# Reading a minibinder interface, side chain by side chain

A tryptophan sits in a loop near the end of our target, the small subunit of 3-isopropylmalate dehydratase, beside a hydrophobic patch formed by helices. A 78-residue minibinder is modelled against this site. Every structure and binding effect here is computed, and none is measured.

The target: MNFKGNVWKFGDDVSTDAIIPGKYKFDTLDMDKLARHTMEGIDPNFYDKIEEGDLIVSGKNFGCGSSREQAPLVIKHSGISCVLAEGFSRIFYRNSINVGLPILEVPGISDKVEEGDNLSVDIEEGKIVNLTKDEEYKAEPLPDSMLEVLLSGGLSNYIKKHGGFEWDTK

The starting binder: HREPFTEKELAEAAKQLIKKYPEIFKEFLKHYDVTEDEMDDSMNLWFLVFARYNYKNDEKMYNELKNDLYSYAEIARQ

This is the structural model for those sequences.
């Protein structure tokens, strides 16, 4: 699972309300419409600026605040390929894997990467190449079980594949 | 029975598996740094992910867990 795109950079303590303001309803479950509001709490124009495959780079405690699965879900449906952060809130980290949003913890990335840098990311190897600066960074690897869930496209897909009658593939 | 079990049936079956294997459940809670009061349907499904991965190389325990899971899921289907 490899991604390449331009960096959109944010700071520390990006809350779930910053990612998707609580005023938006999910009653319709139309994720294409809700994804237009991704990062609206910090940058009202974020959705209009990004291109499919772009990345978010952030500091510590990304996804703090409420435990809403809608936050990683709108990021995924916006066209962002993955989120690289110095750290994630524990609940956001789990919810990202649940919904199949690729994430990696990358120590020191805020000091090494600038907005507009072009990155290549190998999720499975935890390898990040800054194509703009010709630098390489190492992420904290995802545990193997979480990586398999992510590569399945999320927890629901993983359980459908392995938790039914087919719980025998290794 | 050949019909695939639903997520809800498997989450319910996971609750029963947790009750039968409290030692595995304790290891699961430690592994994911989760408390019992944080358990929900999603975390019950994560218990199945953990159990599969932790015992994939222990054929006897893997088969016991799989057989119990399917037995509990069949009950939940009813």
């Amino acid at each position: 699972m490899n991604f390449k795109g331009n960096v959109w950079k944010f700071g520390d303590d990006v809350s779930t309300d910053a990612i998707i303001p609580g005023k938006y309803k999910f009653d319709t479950l139309d994720m294409d419409k809700l994804a237009r509001h991704t990062m609206e709490g910090i940058d009202p124009n974020f959705y209009d600026k990004i291109e499919e495959g772009d990345l978010i780079v952030s500091g510590k405690n990304f996804g703090c605040g409420s435990s809403r699965e809608q936050a990683p879900l709108v990021i995924k449906h916006s066209g962002i390929s993955c989120v690289l952060a110095e750290g994630f809130s524990r609940i956001f980290y789990r919810n990202s894997i649940n919904v199949g949003l690729p994430i990696l913890e990358v120590p020191g990335i805020s000091d090494k990467v600038e907005e507009g840098d072009n990155l290549s990311v190998d999720i499975e190897e935890g390898k990040i190449v800054n194509l703009t600066k010709d630098e390489e960074y190492k992420a904290e690897p995802l545990p193997d079980s979480m990586l398999e869930v992510l590569l399945s496209g999320g927890l629901s897909n993983y359980i459908k594949k392995h938790g039914g009658f087919e719980w025998d593939t290794k | 029975h050949r019909e695939p079990f639903t997520e809800k049936e498997l989450a319910e079956a996971a609750k029963q598996l947790i009750k039968k294997y409290p030692e595995i459940f304790k290891e699961f809670l430690k592994h994911y740094d989760v408390t019992e009061d944080e358990m929900d349907d999603s975390m019950n499904l994560w218990f199945l992910v953990f159990a599969r991965y932790n015992y994939k190389n222990d054929e006897k325990m893997y088969n016991e867990l799989k057989n119990d899971l399917y037995s509990y899921a069949e009950i939940a289907r009813q």

Each step makes substitutions in the best binder so far, the incumbent, and is judged against it.

## Around the target's Trp167

Binder Arg52, in helix 3, forms a salt bridge with the target's Glu148, hydrogen-bonds to its Tyr158 and the backbone of its Thr169, and lies against its His162 and Trp167. What would you expect Arg52 to Leu to do to binding, if anything?

Weaken it, the prediction says, so the incumbent stays. The variant cannot be placed reliably on the target, but leucine's side chain offers neither charge nor hydrogen bonds, a likely source of the loss.

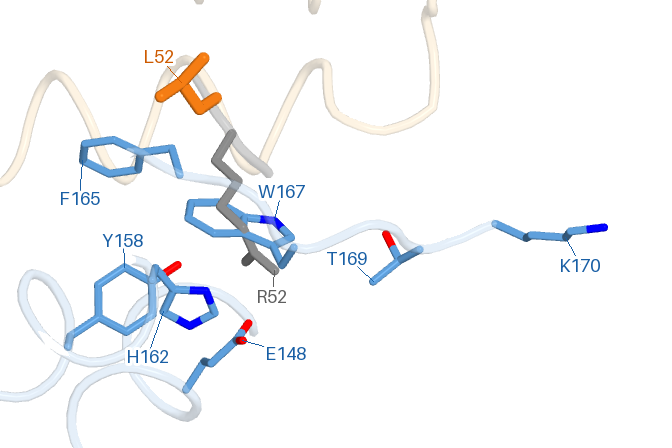
Arg52 to Leu, with the old side chain gray, the new one orange, and target residues including Glu148, Tyr158 and Trp167 blue. The close-ups each come from a single predicted structure, whose polar contacts are dashed; some don't hold up in repeat predictions, and the text doesn't count them.

Next come Leu10 to Lys in helix 1, Ala51 to Glu in helix 3 and Lys66 to Met in helix 4. Leu10 rests on target Gly163, while Ala51 grazes target Trp167 and Lys66 lies against it. Is a colleague right to expect poorer binding?

Yes, predicted binding is far poorer. No trustworthy arrangement emerges. New charges beside the target's loop may be costly, though no substitution is tested alone.

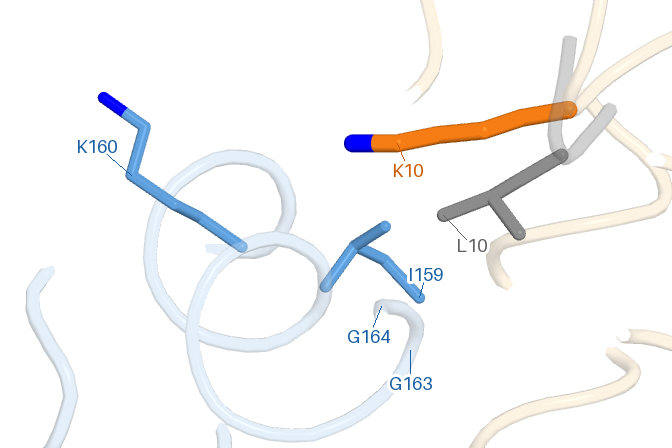
Leu10 to Lys, overlaid on the incumbent's pose near target Ile159, Gly163 and Gly164.

## The charged contacts

Binder Glu38, in a loop, makes a salt bridge with target Arg90. Does Glu38 to Lys make a better binder?

No, it is predicted to be about the same, and Glu38 stays. The lysine finds no lasting contact. Perhaps water competes well for these charges, leaving the bridge worth little.

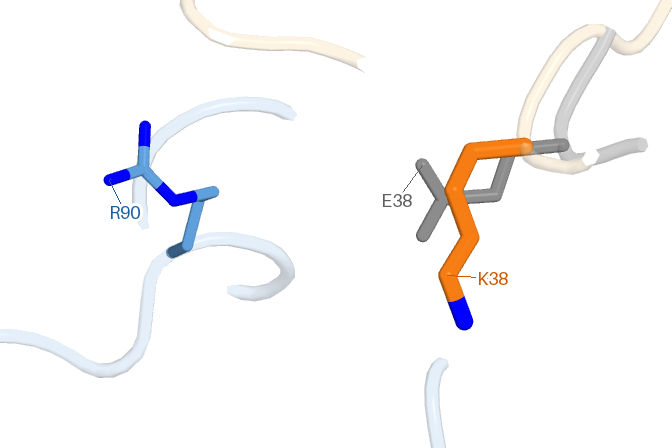
Glu38 to Lys beside target Arg90.

Now take Leu10 to Ser, Arg52 to Lys and Lys56 to Pro. Leu10 touches target Gly163, Arg52 holds its network around target Glu148, and Lys56, in a loop, brushes target Lys170. True or false: these substitutions boost affinity?

False; predicted affinity falls steeply, and the binder's placement is uncertain. Lysine keeps arginine's charge without its flat hydrogen-bonding group, but the smaller serine or the rigid proline could equally be responsible.

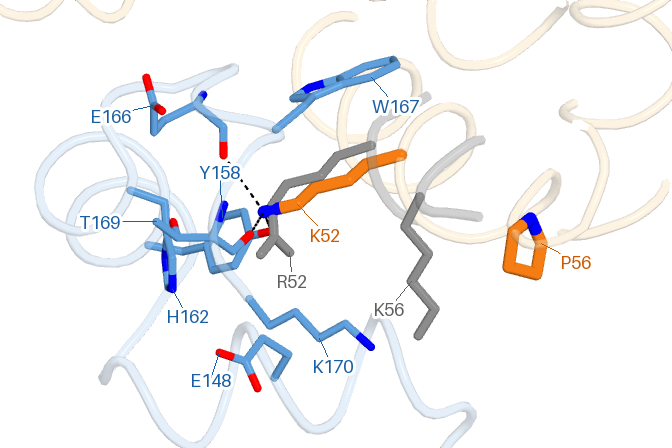
Arg52 to Lys and Lys56 to Pro near target Glu148, Tyr158, Trp167 and Lys170.

## Helix 3 and its flanks

Binder Val49, in helix 3, nestles against target Val149 and Tyr158. What do you expect from Val49 to Lys?

Much weaker binding is predicted, with no dependable model of the complex. The likely problem is a long, charged side chain in a snug, hydrophobic space.

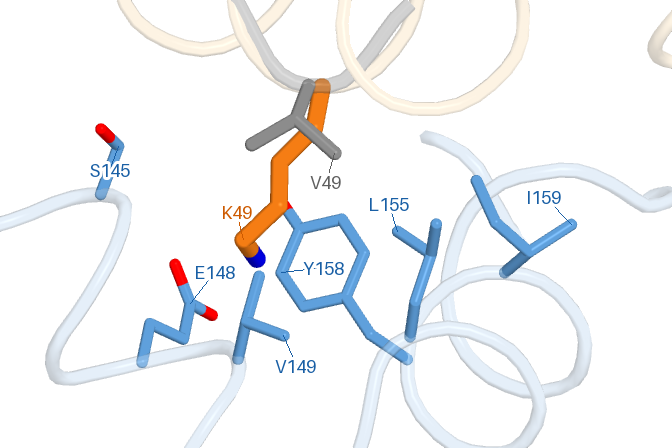
Val49 to Lys, overlaid on the incumbent's pose near target Val149 and Tyr158.

Consider Tyr53 to Phe in helix 3 with Tyr62 to Arg in helix 4. Tyr53 lies on target Asp144, Ser145 and Glu148, hydrogen-bonding to Glu148. Tyr62 touches target Trp167 and Lys170 and hydrogen-bonds to the tryptophan's backbone. My colleague thinks this variant binds more poorly; do you agree?

It is predicted to bind more strongly, and becomes the incumbent. Both hydrogen bonds go, but Phe53 keeps its neighbours and adds target Tyr158, while Arg62 lies on target Trp167 despite the like charge of target Lys170 nearby. Better packing may outweigh the lost bonds, though we cannot divide the credit.

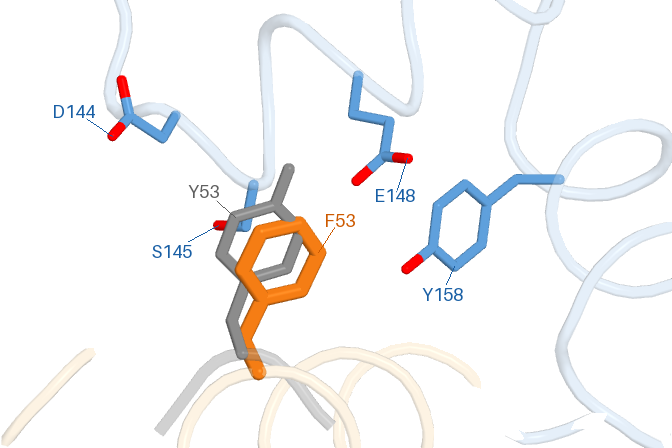
Tyr53 to Phe against target Asp144, Ser145, Glu148 and Tyr158.

Binder Arg2 has no stable partner, Leu10 now touches target Gly163 and Gly164, and Tyr32, in helix 2, rests on target Met146 and hydrogen-bonds to target Ser145. Do Arg2 to Met, Leu10 to Tyr and Tyr32 to Phe make a better binder?

Yes, by prediction, and all three carry forward. Tyr10 keeps both glycine contacts, reaches target Ile159 and hydrogen-bonds to the backbone of target Gly164. Phe32 retains only the methionine contact, and Met2 remains free. The tyrosine's reach is a plausible explanation, but it is not isolated.

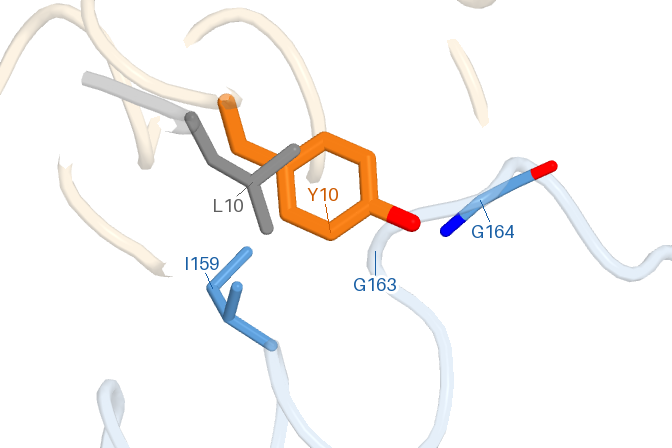
Leu10 to Tyr beside target Ile159, Gly163 and Gly164.

## The target's Phe165 and the hydrophobic patch

Binder Asp40, in a loop, forms a salt bridge with target Arg94. In helix 4, Arg62 lies on target Trp167 and Leu65 on target Phe165. True or false: Asp40 to Phe, Arg62 to Trp and Leu65 to Phe raise affinity?

False; computed affinity drops sharply, and no clear binding geometry remains. The added rings may crowd the interface, or the lost bridge may matter.

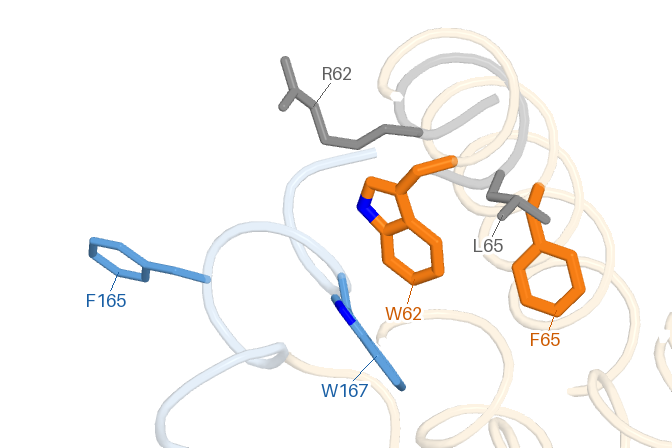
Arg62 to Trp and Leu65 to Phe near target Phe165 and Trp167.

Binder Leu45, in helix 3, sits against target Leu155 and Ile159. What would Leu45 to Met do, if anything?

It is predicted to weaken binding. Methionine touches the same residues, so the contacts do not explain the result; branched leucine may simply fit better.

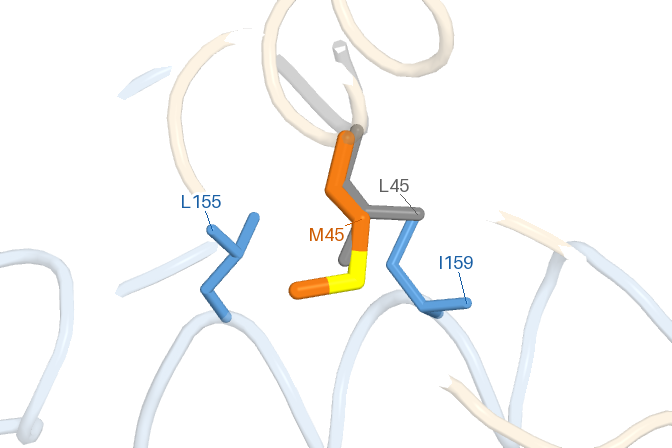
Leu45 to Met against target Leu155 and Ile159.

Next are Leu17 to Arg, Asp40 to Glu and Leu69 to Val. The leucines, in helices 1 and 4, both touch target Phe165, and Asp40 pairs with target Arg94. Is it true, as my colleague suspects, that binding suffers?

Yes, the predicted loss is large. Without a reliable complex to inspect, we can only suspect that added charge and a shorter side chain spoil the hydrophobic cover over target Phe165.

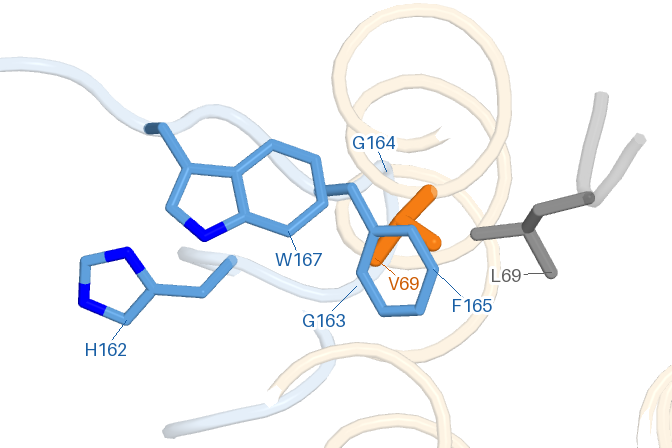
Leu69 to Val, overlaid on the incumbent's pose near target Gly164, Phe165 and Trp167.

Binder Trp46, in helix 3, contacts the target's Ile97, Met146, Val149 and Leu155 and hydrogen-bonds to its Asn98. Val49 meets target Val149 and Tyr158, and Lys56 now lies on target Trp167. Do Trp46 to Phe, Val49 to Leu and Lys56 to Trp improve the binder?

No, it is predicted to be far worse, and its position is unresolved. Phenylalanine lacks tryptophan's breadth and hydrogen-bond donor, although extra bulk at the other positions could also hurt.

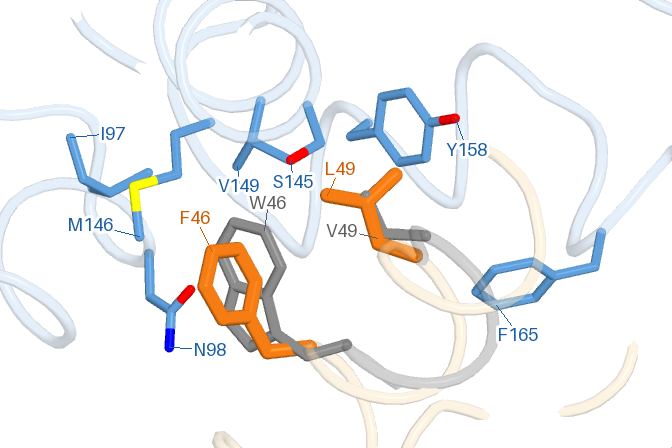
Trp46 to Phe and Val49 to Leu among target Ile97, Asn98, Met146, Val149 and Tyr158.

Take Phe32 to Trp, Val49 to Met and Leu65 to Asp. Phe32 touches target Met146, Val49 target Val149 and Tyr158, and Leu65 target Phe165. True or false: affinity goes up?

False; modelled affinity is much lower, with no convincing fit. Every replacement tried for Val49 is larger and accompanies a large loss, suggesting a tight space. Here, though, the bulkier ring or the new charge could also contribute.

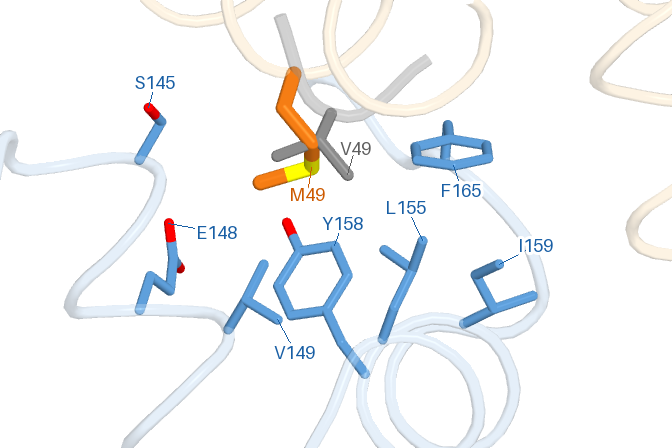
Val49 to Met near target Val149, Leu155 and Tyr158.

## The target's loop and the helix before it

Binder Ala51 only grazes target Phe165 and Trp167. What would you expect of Ala51 to Leu?

Stronger binding is predicted, and this becomes the incumbent. Leu51 settles against target Trp167, probably filling space that alanine leaves empty. As the sole substitution, it earns the credit.

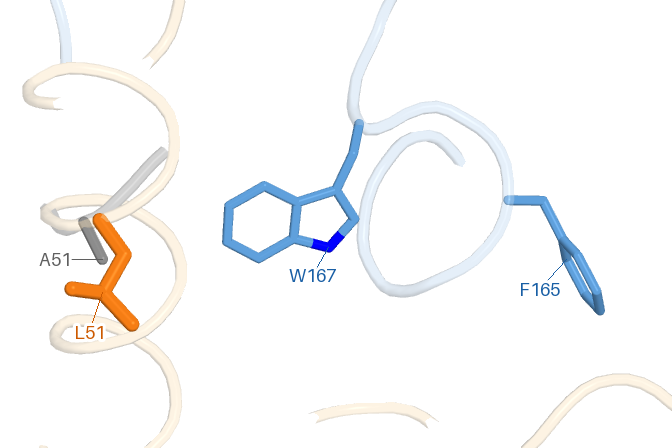
Ala51 to Leu beside target Phe165 and Trp167.

Now come His1 to Asn, Lys8 to Glu and Tyr70 to Arg. His1, at the chain's start, and Lys8, in helix 1, make no lasting target contact. Tyr70, in helix 4, touches target Gly164 and hydrogen-bonds to its backbone. Is my colleague right to expect weaker binding?

No, predicted binding strengthens, and all three are kept. None of the new residues holds the target steadily, so their contacts offer no explanation. Binder Arg52 gains contact with target Phe165, which may reflect a small rearrangement.

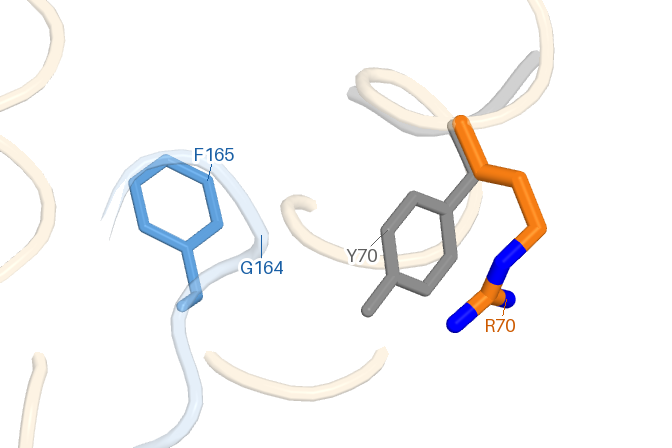
Tyr70 to Arg near target Gly164 and Phe165.

Return to binder Leu45, against target Leu155 and Ile159. Does Leu45 to Gly make a better binder?

No, a far worse one by prediction, and the incumbent stays. Gly45 scarcely reaches either partner. Binder Leu51 and Arg52 lose contact with target Phe165, while Tyr10 gains it but loses its hydrogen bond to target Gly164. A cavity, or a less stable helix, probably unsettles the surrounding interface.

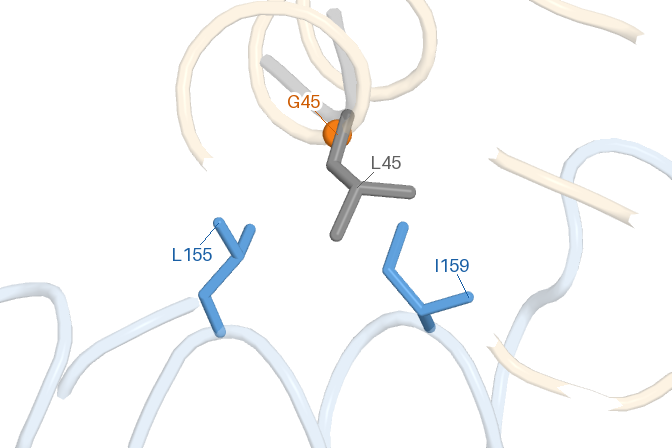
Leu45 to Gly beside target Leu155 and Ile159.

## The whole interface

The best design is the incumbent produced by His1 to Asn, Lys8 to Glu and Tyr70 to Arg. It also carries Met2, Tyr10, Phe32, Leu51, Phe53 and Arg62. It is predicted to bind far better than the start, with a confidently modelled interface.

Its sequence: NMEPFTEEEYAEAAKQLIKKYPEIFKEFLKHFDVTEDEMDDSMNLWFLVFLRFNYKNDEKMRNELKNDLRSYAEIARQ

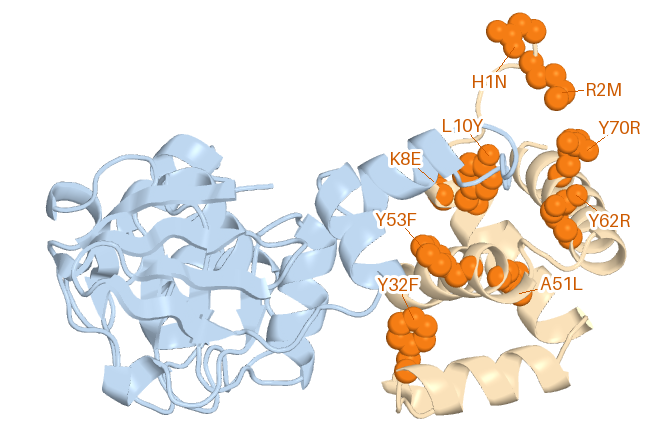
The final complex, with the target pale blue, the binder pale orange, and side chains that differ from the start as orange spheres.

So what does this target want? The predictions favor a closely fitted helix 3: branched Leu45 on target Leu155 and Ile159, broad Trp46 spanning the hydrophobic patch to target Asn98, and compact Val49 against target Val149 and Tyr158. They favor leucine over alanine at binder position 51, beside the target's aromatic loop residues, and arginine at 52 to pair with target Glu148.

Around this core they favor aromatic Tyr10, Phe32 and Phe53, arginine at 62, and leucines near target Phe165. These preferences, like that for Trp46, rest on grouped substitutions. The binder's Glu38 salt bridge and its original tyrosine hydrogen bonds appear dispensable. The predictions argue against trimming Leu45 or trading it for methionine, putting charge or bulk at position 49, stripping the polar head from Arg52, and replacing the leucines around the target's loop with charged residues.